# Fitting a helical minibinder to Streptococcus RuvC

The site on Streptococcus RuvC, a crossover junction endodeoxyribonuclease, posed a problem of mixed chemistry. Its central helix exposed methionine, leucine and isoleucine side chains interspersed with glycines, which offer a partner only bare backbone. Aromatic, polar and positively charged residues lay around it. The binder, a helical protein of 76 residues, had to cover this uneven, largely nonpolar surface while accommodating the groups along its border.

All structures and outcomes described here came from computational prediction, and no binding was measured.

The target sequence, which may be one domain of the enzyme: MSNLVLSLDISTSGTGWALFKGSDLIQSGVLKHKSKSYFERGRYMASQLGLIQSRALKKYDCYFSTIAVEKNSVMEPNQQSMLKIGIVTGIILGRLIADNVVFINVSTWRKHWKFSYKDRSKKAMK

The starting binder: MEEEIRALAGAIDTPAGALAVIRAFIEMVKQLREKGDEGSRSYFVKVLRIFIEYFEEHYPEEDVEEVLRELRRVRR

In silico complex, binder last:
């Protein structure tokens, strides 16, 4: 049984993502779309993450155990920006299937990521 | 403002999407409360209420009950 974790750093302009199996980084990327409509950008990003989910399901025969979302930033300059991020977050998460969804702090995730990637070079050679 | 928020709620056309948006706004309210930004917290509490009311009006009762059950879990 695979422990698949999808981490997401969501914004209205793009979404950083990383797929982990256990402590190993399997794949990562950034999703962007050229549209003036944040709805369309959100739907594109959700669709692409859905494809990532489908490929992972085909390869590992499981859905994500956890989706880890960087906490929505209350550092946005206004309420409208925060509203848009909430909508995009929901559009994305509504497309995905996971046992657990958590909102996490960036610094905590960065420490885990640094530790994890030091091990990757040995495993990636296999 | 209420009309605009209801229009956004209507654009979310599945129960799974609606639930996910509500979860995102609950997280936002939690973060705003921790930050002490009462003006923005109050604003997003209103947004959340409008979304929930819209969901209750436009989805089958069994879907609404599922959302409410999930909201109780997330709020804790």

Each variant was made from the current lead and compared with it, beginning with the starting binder. Replacements always refer to binder positions.

## The central helix and its flanks

The first variant combined I12W, A20Q and E27M. In the binder, Ile12 lay in a loop and grazed target Phe39, while on helix 2 Ala20 rested against target Gly90 and Leu93, and Glu27 against target Phe103. The variant ranked far lower. Trp12 reached target Ile87 and Ile91 and Met27 stayed on Phe103, but Gln20 kept only Leu93. Glutamine may have been too long for the space over the glycine, although its effect could not be separated from the others.

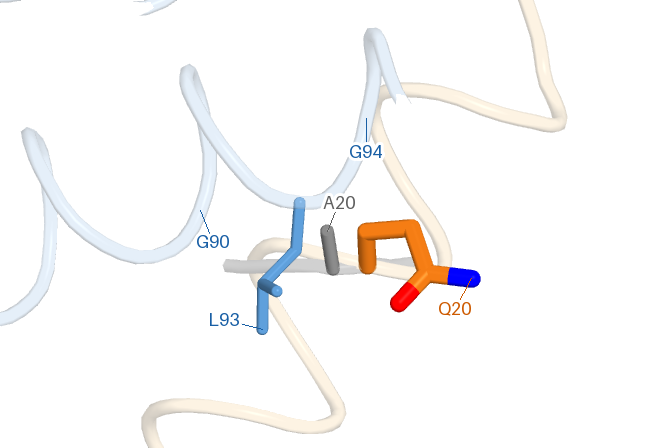
A20Q beside target Gly90, Leu93 and Gly94, with the old side chain in gray, the new one in orange and the target's residues in blue. In every panel, a dashed line is a polar contact in that particular model; a bond that most other predictions lack is treated as absent in the text.

Next came G17A, M28K and Y43R. On binder helix 2, Gly17 had skimmed target Gly90 and Gly94 and Met28 had lain against target Met82, while Tyr43 on helix 3 had met target Gln79. Computed binding went down sharply. The binder could not be placed reliably, so no new contacts could be read. Adding positive charge near a nonpolar surface was one possible cause.

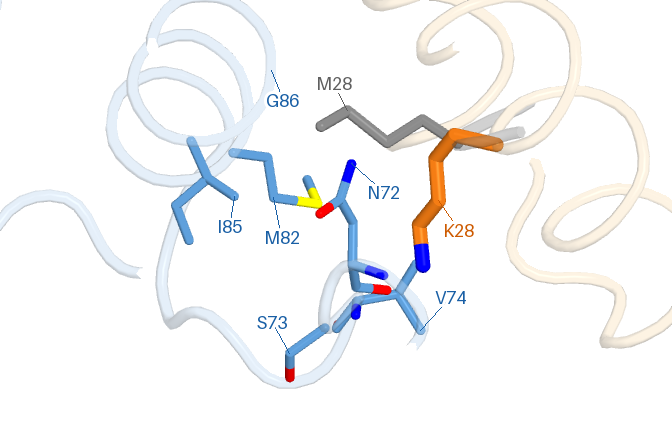
M28K, with the variant laid onto the earlier design's pose, near target Val74, Met82, Ile85 and Gly86.

A20L changed only the binder alanine that sat on target Gly90 and Leu93. This variant was expected to be a much weaker binder, and its position on the target was uncertain. Leucine is nonpolar like alanine, so size was the likely problem: a helix lying close to a glycine leaves little room for a bulky side chain.

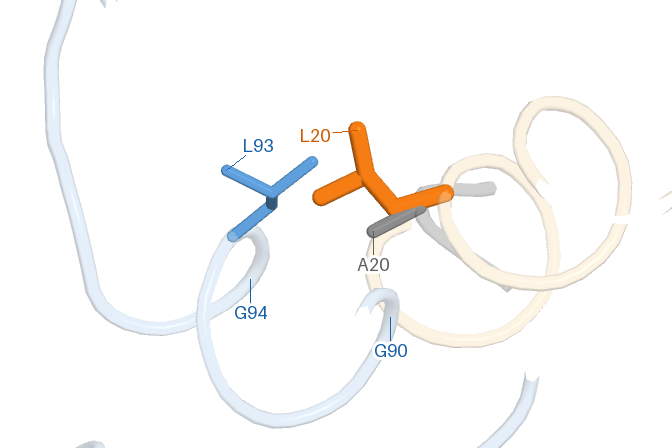
A20L opposite target Gly90, Leu93 and Gly94.

L8V, E27K and Y43T involved all three binder helices, where Leu8 had touched target Leu83, Glu27 target Phe103 and Tyr43 target Gln79. Together they ranked far worse, and no dependable bound arrangement emerged. Shorter, beta-branched residues at 8 and 43 might have cost both reach and helix stability, but the charge reversal at 27 could also have contributed.

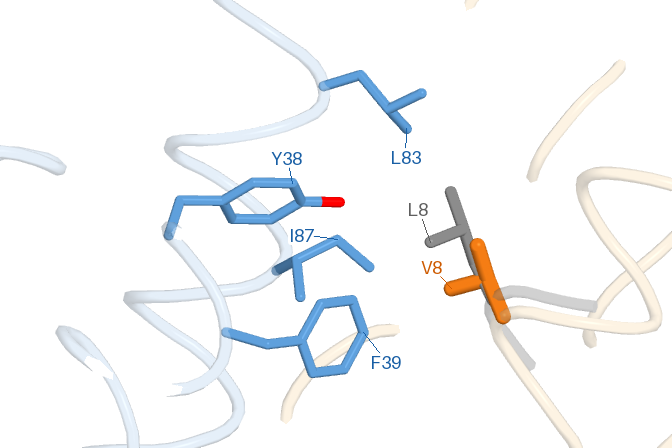
L8V, with the variant superimposed on the earlier design's pose, among target Tyr38, Phe39, Leu83 and Ile87.

Another variant carried A11I, F25T and Y43L. Binder Ala11 had contacted target Phe39 from helix 1, Phe25 had spanned target Leu83, Gly86 and Ile87 from helix 2, and Tyr43 had leaned on target Gln79. The set was expected to reduce affinity greatly. The predicted complex was too uncertain to interpret. Loss of the broad Phe25 ring from the middle of the interface was a plausible cause, though it was not tested alone.

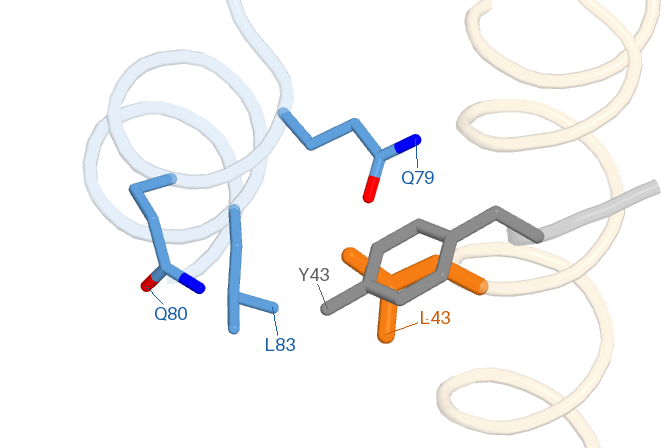
Y43L near target Gln79, Gln80 and Leu83.

## The polar rim

Q31D put a carboxylate on binder helix 2 where glutamine had rested against target Lys71. The ranking stayed about the same, and the current lead was retained. Both Asp31 and binder Glu27 formed salt bridges with that lysine, and binder Arg23 hydrogen-bonded to the backbone of target Val101. Exposed ion pairs often do little more than repay the cost of displacing water, which may have been the case here.

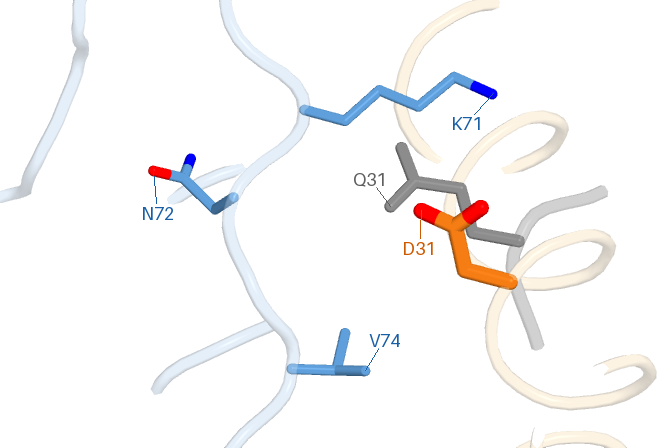
Q31D beside target Lys71, Asn72 and Val74.

R23M replaced a helix 2 arginine that had only brushed Val101, on a target strand. Computed binding was essentially unchanged, and the replacement was not kept. Methionine did settle against the valine, but the contact was perhaps too peripheral to matter.

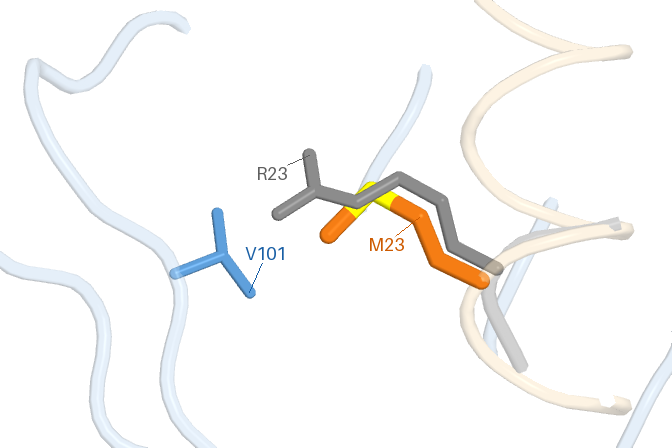
R23M next to target Val101.

G17D, K35A and S40N were tried together. Binder Gly17 had been in slight contact with target Gly90 and Gly94, Lys35 had lain on target Val74, and Ser40 had just reached target Gln79 and Met82. The variant ranked about level with the current lead, which stayed in place. Asp17 formed a salt bridge with target Arg95 and Asn40 a hydrogen bond with target Gln79, while Ala35 had no lasting partner. The gains may have offset the loss, or each may have been minor.

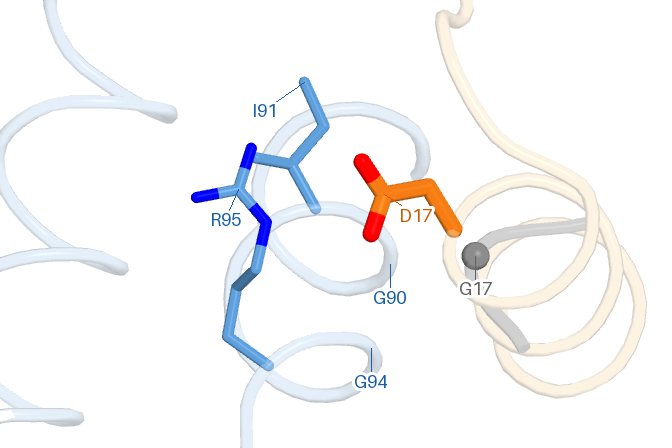
G17D with target Gly90, Ile91, Gly94 and Arg95.

## The patch around target Phe39 and Leu83

A11V, E27H and F44Y altered the binder residues that met target Phe39 and Phe103, along with the helix 3 phenylalanine that covered target Gln79, Met82 and Leu83. A much weaker binder was predicted. Val11 added target Ile91, His27 stayed on Phe103, and Tyr44 hydrogen-bonded to the target backbone at Gln79 and Leu83. Binder Ala20, however, lost target Gly90. The extra bulk may have eased the helices apart, or the tyrosine hydroxyl may have been costly to bury.

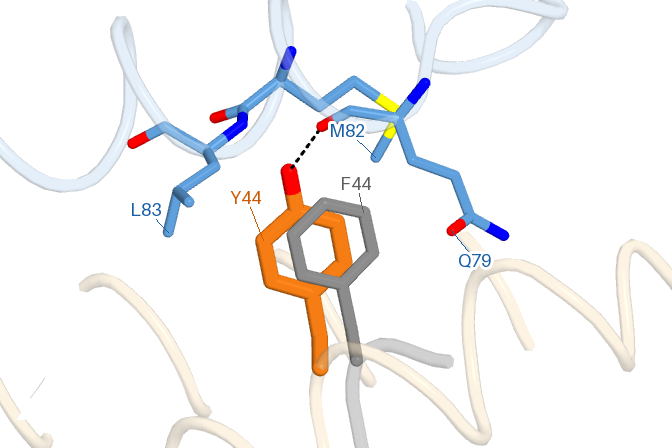
F44Y against target Gln79, Met82 and Leu83.

I5D exchanged the helix 1 isoleucine that touched target Leu83 for aspartate. Computed binding fell steeply. Asp5 made no persistent contact, and binder Ala11 lost target Phe39, although Leu8 gained target Ile87. A charge beside the nonpolar patch probably disturbed the seating of helix 1.

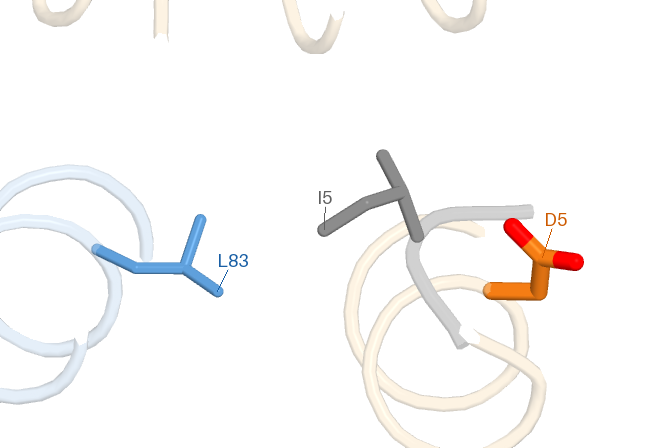
I5D near target Leu83.

One turn along the binder helix, L8W replaced another residue that leaned on target Leu83. The variant ranked lower. Trp8 engaged target Phe39 and Ile87 instead, while binder Ile5 lost Leu83 and binder Phe51 lost Ile87. The large indole seemed to fit only by rearranging the nearby packing, and a new salt bridge from binder Glu27 to target Lys71 did not make up the difference.

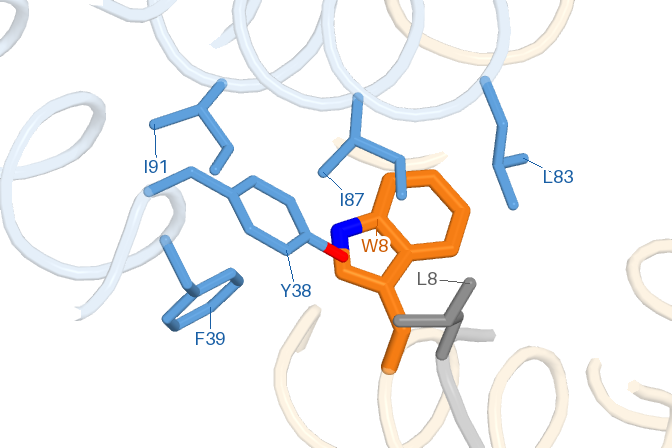
L8W among target Tyr38, Phe39, Leu83, Ile87 and Ile91.

## The surface between target Val74 and Met82

M28Q placed an amide on binder helix 2 where methionine had contacted target Met82. It ranked higher and became the current lead. Gln28 lay against both Val74 and Met82 of the target and hydrogen-bonded to the backbone of each. Glutamine has roughly the reach of methionine, so it likely preserved the fit while satisfying backbone groups that a thioether serves poorly. As the only replacement, it could be credited with the gain.

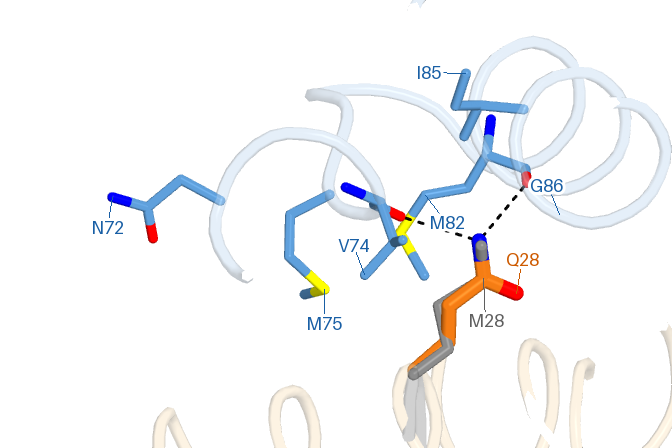
M28Q with target Val74, Met75, Met82 and neighboring residues.

L8I, Q28K and Q31H were then made in this background. Binder Leu8 had touched target Phe39 and Leu83, Gln28 had bridged target Val74 and Met82, and Gln31 had contacted target Lys71 and Met75, with a hydrogen bond to the lysine's backbone. The combination ranked far worse. Lys28 kept the backbone hydrogen bonds but no longer packed against Val74, His31 retained only Met75, and Ile8 moved to target Ile87. Binder Val21, Ala24 and Phe51 also lost contacts with the central helix. Lysine at 28 had again accompanied a large drop, suggesting that charge was unwelcome there, though neither variant isolated it.

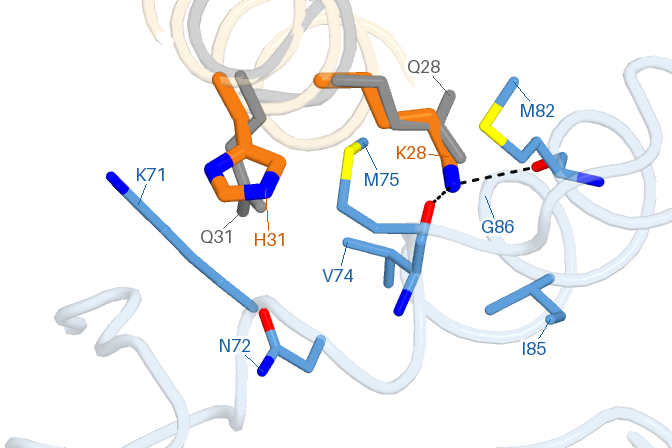
Q28K and Q31H near target Lys71, Val74, Met75 and Met82.

## The glycine face from target Gly86 to Gly94

A20L was revisited alongside Y43W and F44L. Binder Ala20 had sat on target Gly90 and Leu93, Tyr43 had touched target Gln79 and hydrogen-bonded to Gln80, and Phe44 had covered target Gln79, Met82 and Leu83. These replacements were expected to reduce affinity substantially. This time Leu20 found a place on target Gly90, Leu93 and Gly94, and Trp43 stayed on Gln79, but Leu44 lost steady contact with the target. The result agreed with A20L alone, and removing the Phe44 ring may have added a penalty.

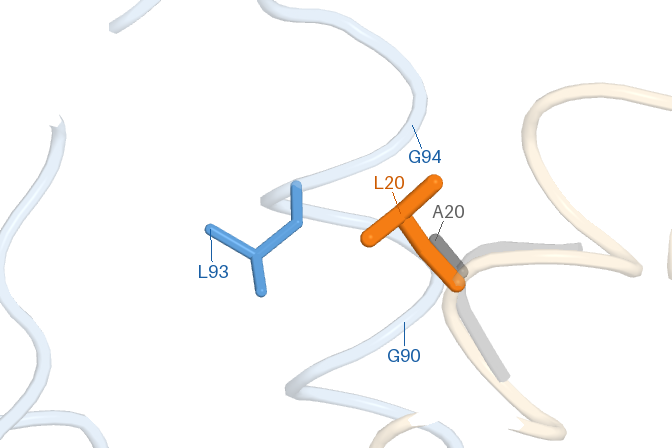
A20L over target Gly90, Leu93 and Gly94.

G17D, A20G and Y43F involved some of the same positions. Binder Gly17 had grazed target Gly90 and Gly94, Ala20 had met target Gly90 and Leu93, and Tyr43 had engaged target Gln79 and Gln80. Computed binding went up, and all three joined M28Q in the current lead. Asp17 paired with target Arg95, Gly20 lay lightly over Gly90, Leu93 and Gly94, and Phe43 kept Gln79. Elsewhere, binder Leu8 gained target Ile87 and binder Glu34 formed a salt bridge with target Lys71, while Ile5 and Phe51 lost their target contacts.

Removing the methyl group at 20 may have let the helices sit closer, consistent with the poor showing of larger residues there. The Asp17 salt bridge had appeared before without a net gain, however, and the share owed to each replacement remained unknown.

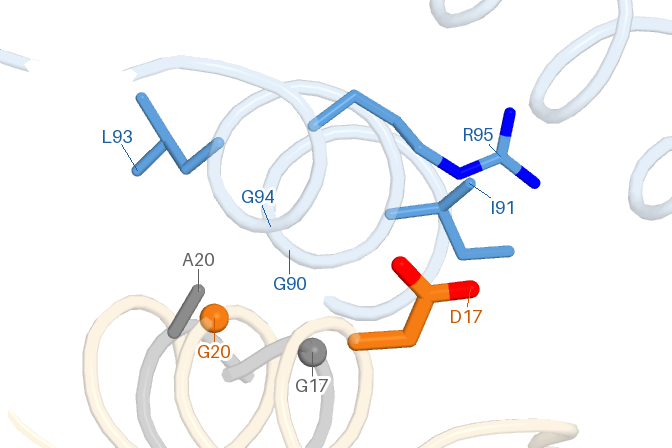
A20G and G17D facing target Gly90, Ile91, Leu93, Gly94 and Arg95.

A11Q, V21T and A24V followed. Binder Ala11 had touched target Phe39, while on helix 2 Val21 had met target Ile87 and Gly90, and Ala24 target Gly86 and Thr89. Predicted affinity hardly moved, so the current lead stood. Gln11 kept Phe39 and made a backbone hydrogen bond with target Arg43, Val24 added Gly90, and Thr21 lost Ile87. Other contacts came and went as well, and the changes may have roughly cancelled.

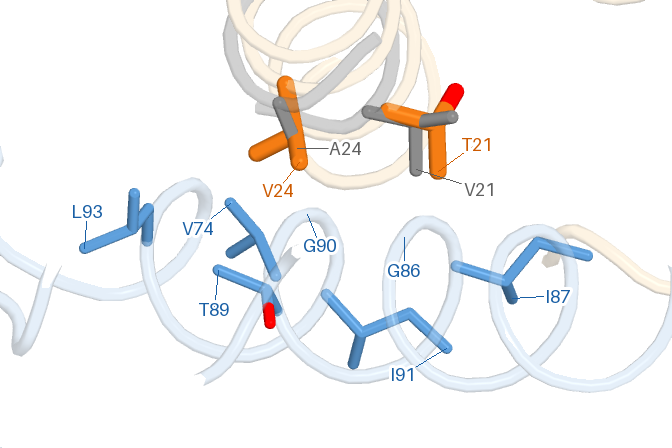
A24V and V21T beside target Gly86, Ile87, Thr89 and Gly90.

A24G, L32R and K35G all lay on binder helix 2. Ala24 had rested on target Gly86 and Thr89, Leu32 had contacted target Met75 and Met82, and Lys35 had just reached Met75. The variant ranked far lower. The binder shifted on the target, leaving Gly24 in faint contact with target Gly90 and Leu93 and neither Arg32 nor Gly35 with a stable partner. Binder Leu8 and Ala11 both came off target Phe39. Lost nonpolar packing and a helix loosened by added glycines were both reasonable explanations.

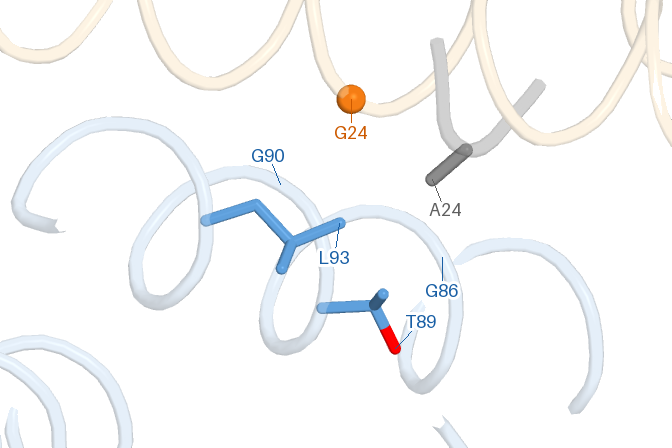
A24G near target Gly86, Thr89, Gly90 and Leu93.

## The whole interface

The best design overall carried G17D, A20G, M28Q and Y43F. It ranked far higher than the starting binder, and its interface was predicted with confidence.

Its sequence: MEEEIRALAGAIDTPADALGVIRAFIEQVKQLREKGDEGSRSFFVKVLRIFIEYFEEHYPEEDVEEVLRELRRVRR

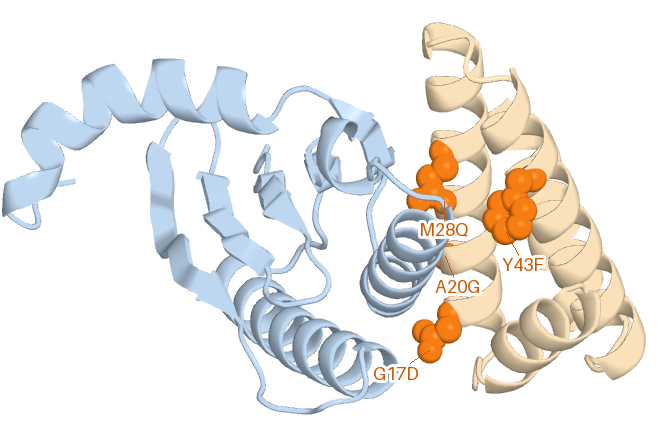
The final complex, with the target in pale blue, the binder in pale orange and the side chains that differ from the start as orange spheres.

The predictions favored a binder whose second helix lay close along the target's glycines. That meant glycine or alanine at binder position 20 and compact residues at 21 and 24, where threonine and valine were tolerated in combination. Larger nonpolar side chains belonged beside this strip: binder Leu8, Phe25 and Phe44 around target Leu83, and binder Leu32 on target Met75 and Met82. Binder Ala11 and Ile12 covered target Phe39, and an aromatic ring at 43 met target Gln79. Much of the support for these positions came from contacts and combined replacements.

The clearest polar preference was a neutral glutamine at binder position 28, reaching the backbone of target Val74 and Met82. Acidic residues facing target Arg95 and Lys71 were compatible with the site, but added salt bridges did not reliably raise computed binding. The predictions argued against leucine at 20, tryptophan at 8 and aspartate at 5, each tested alone. Less directly, they argued against positive charge at 28 or 32 and against shrinking the aromatic residues at 25 and 44.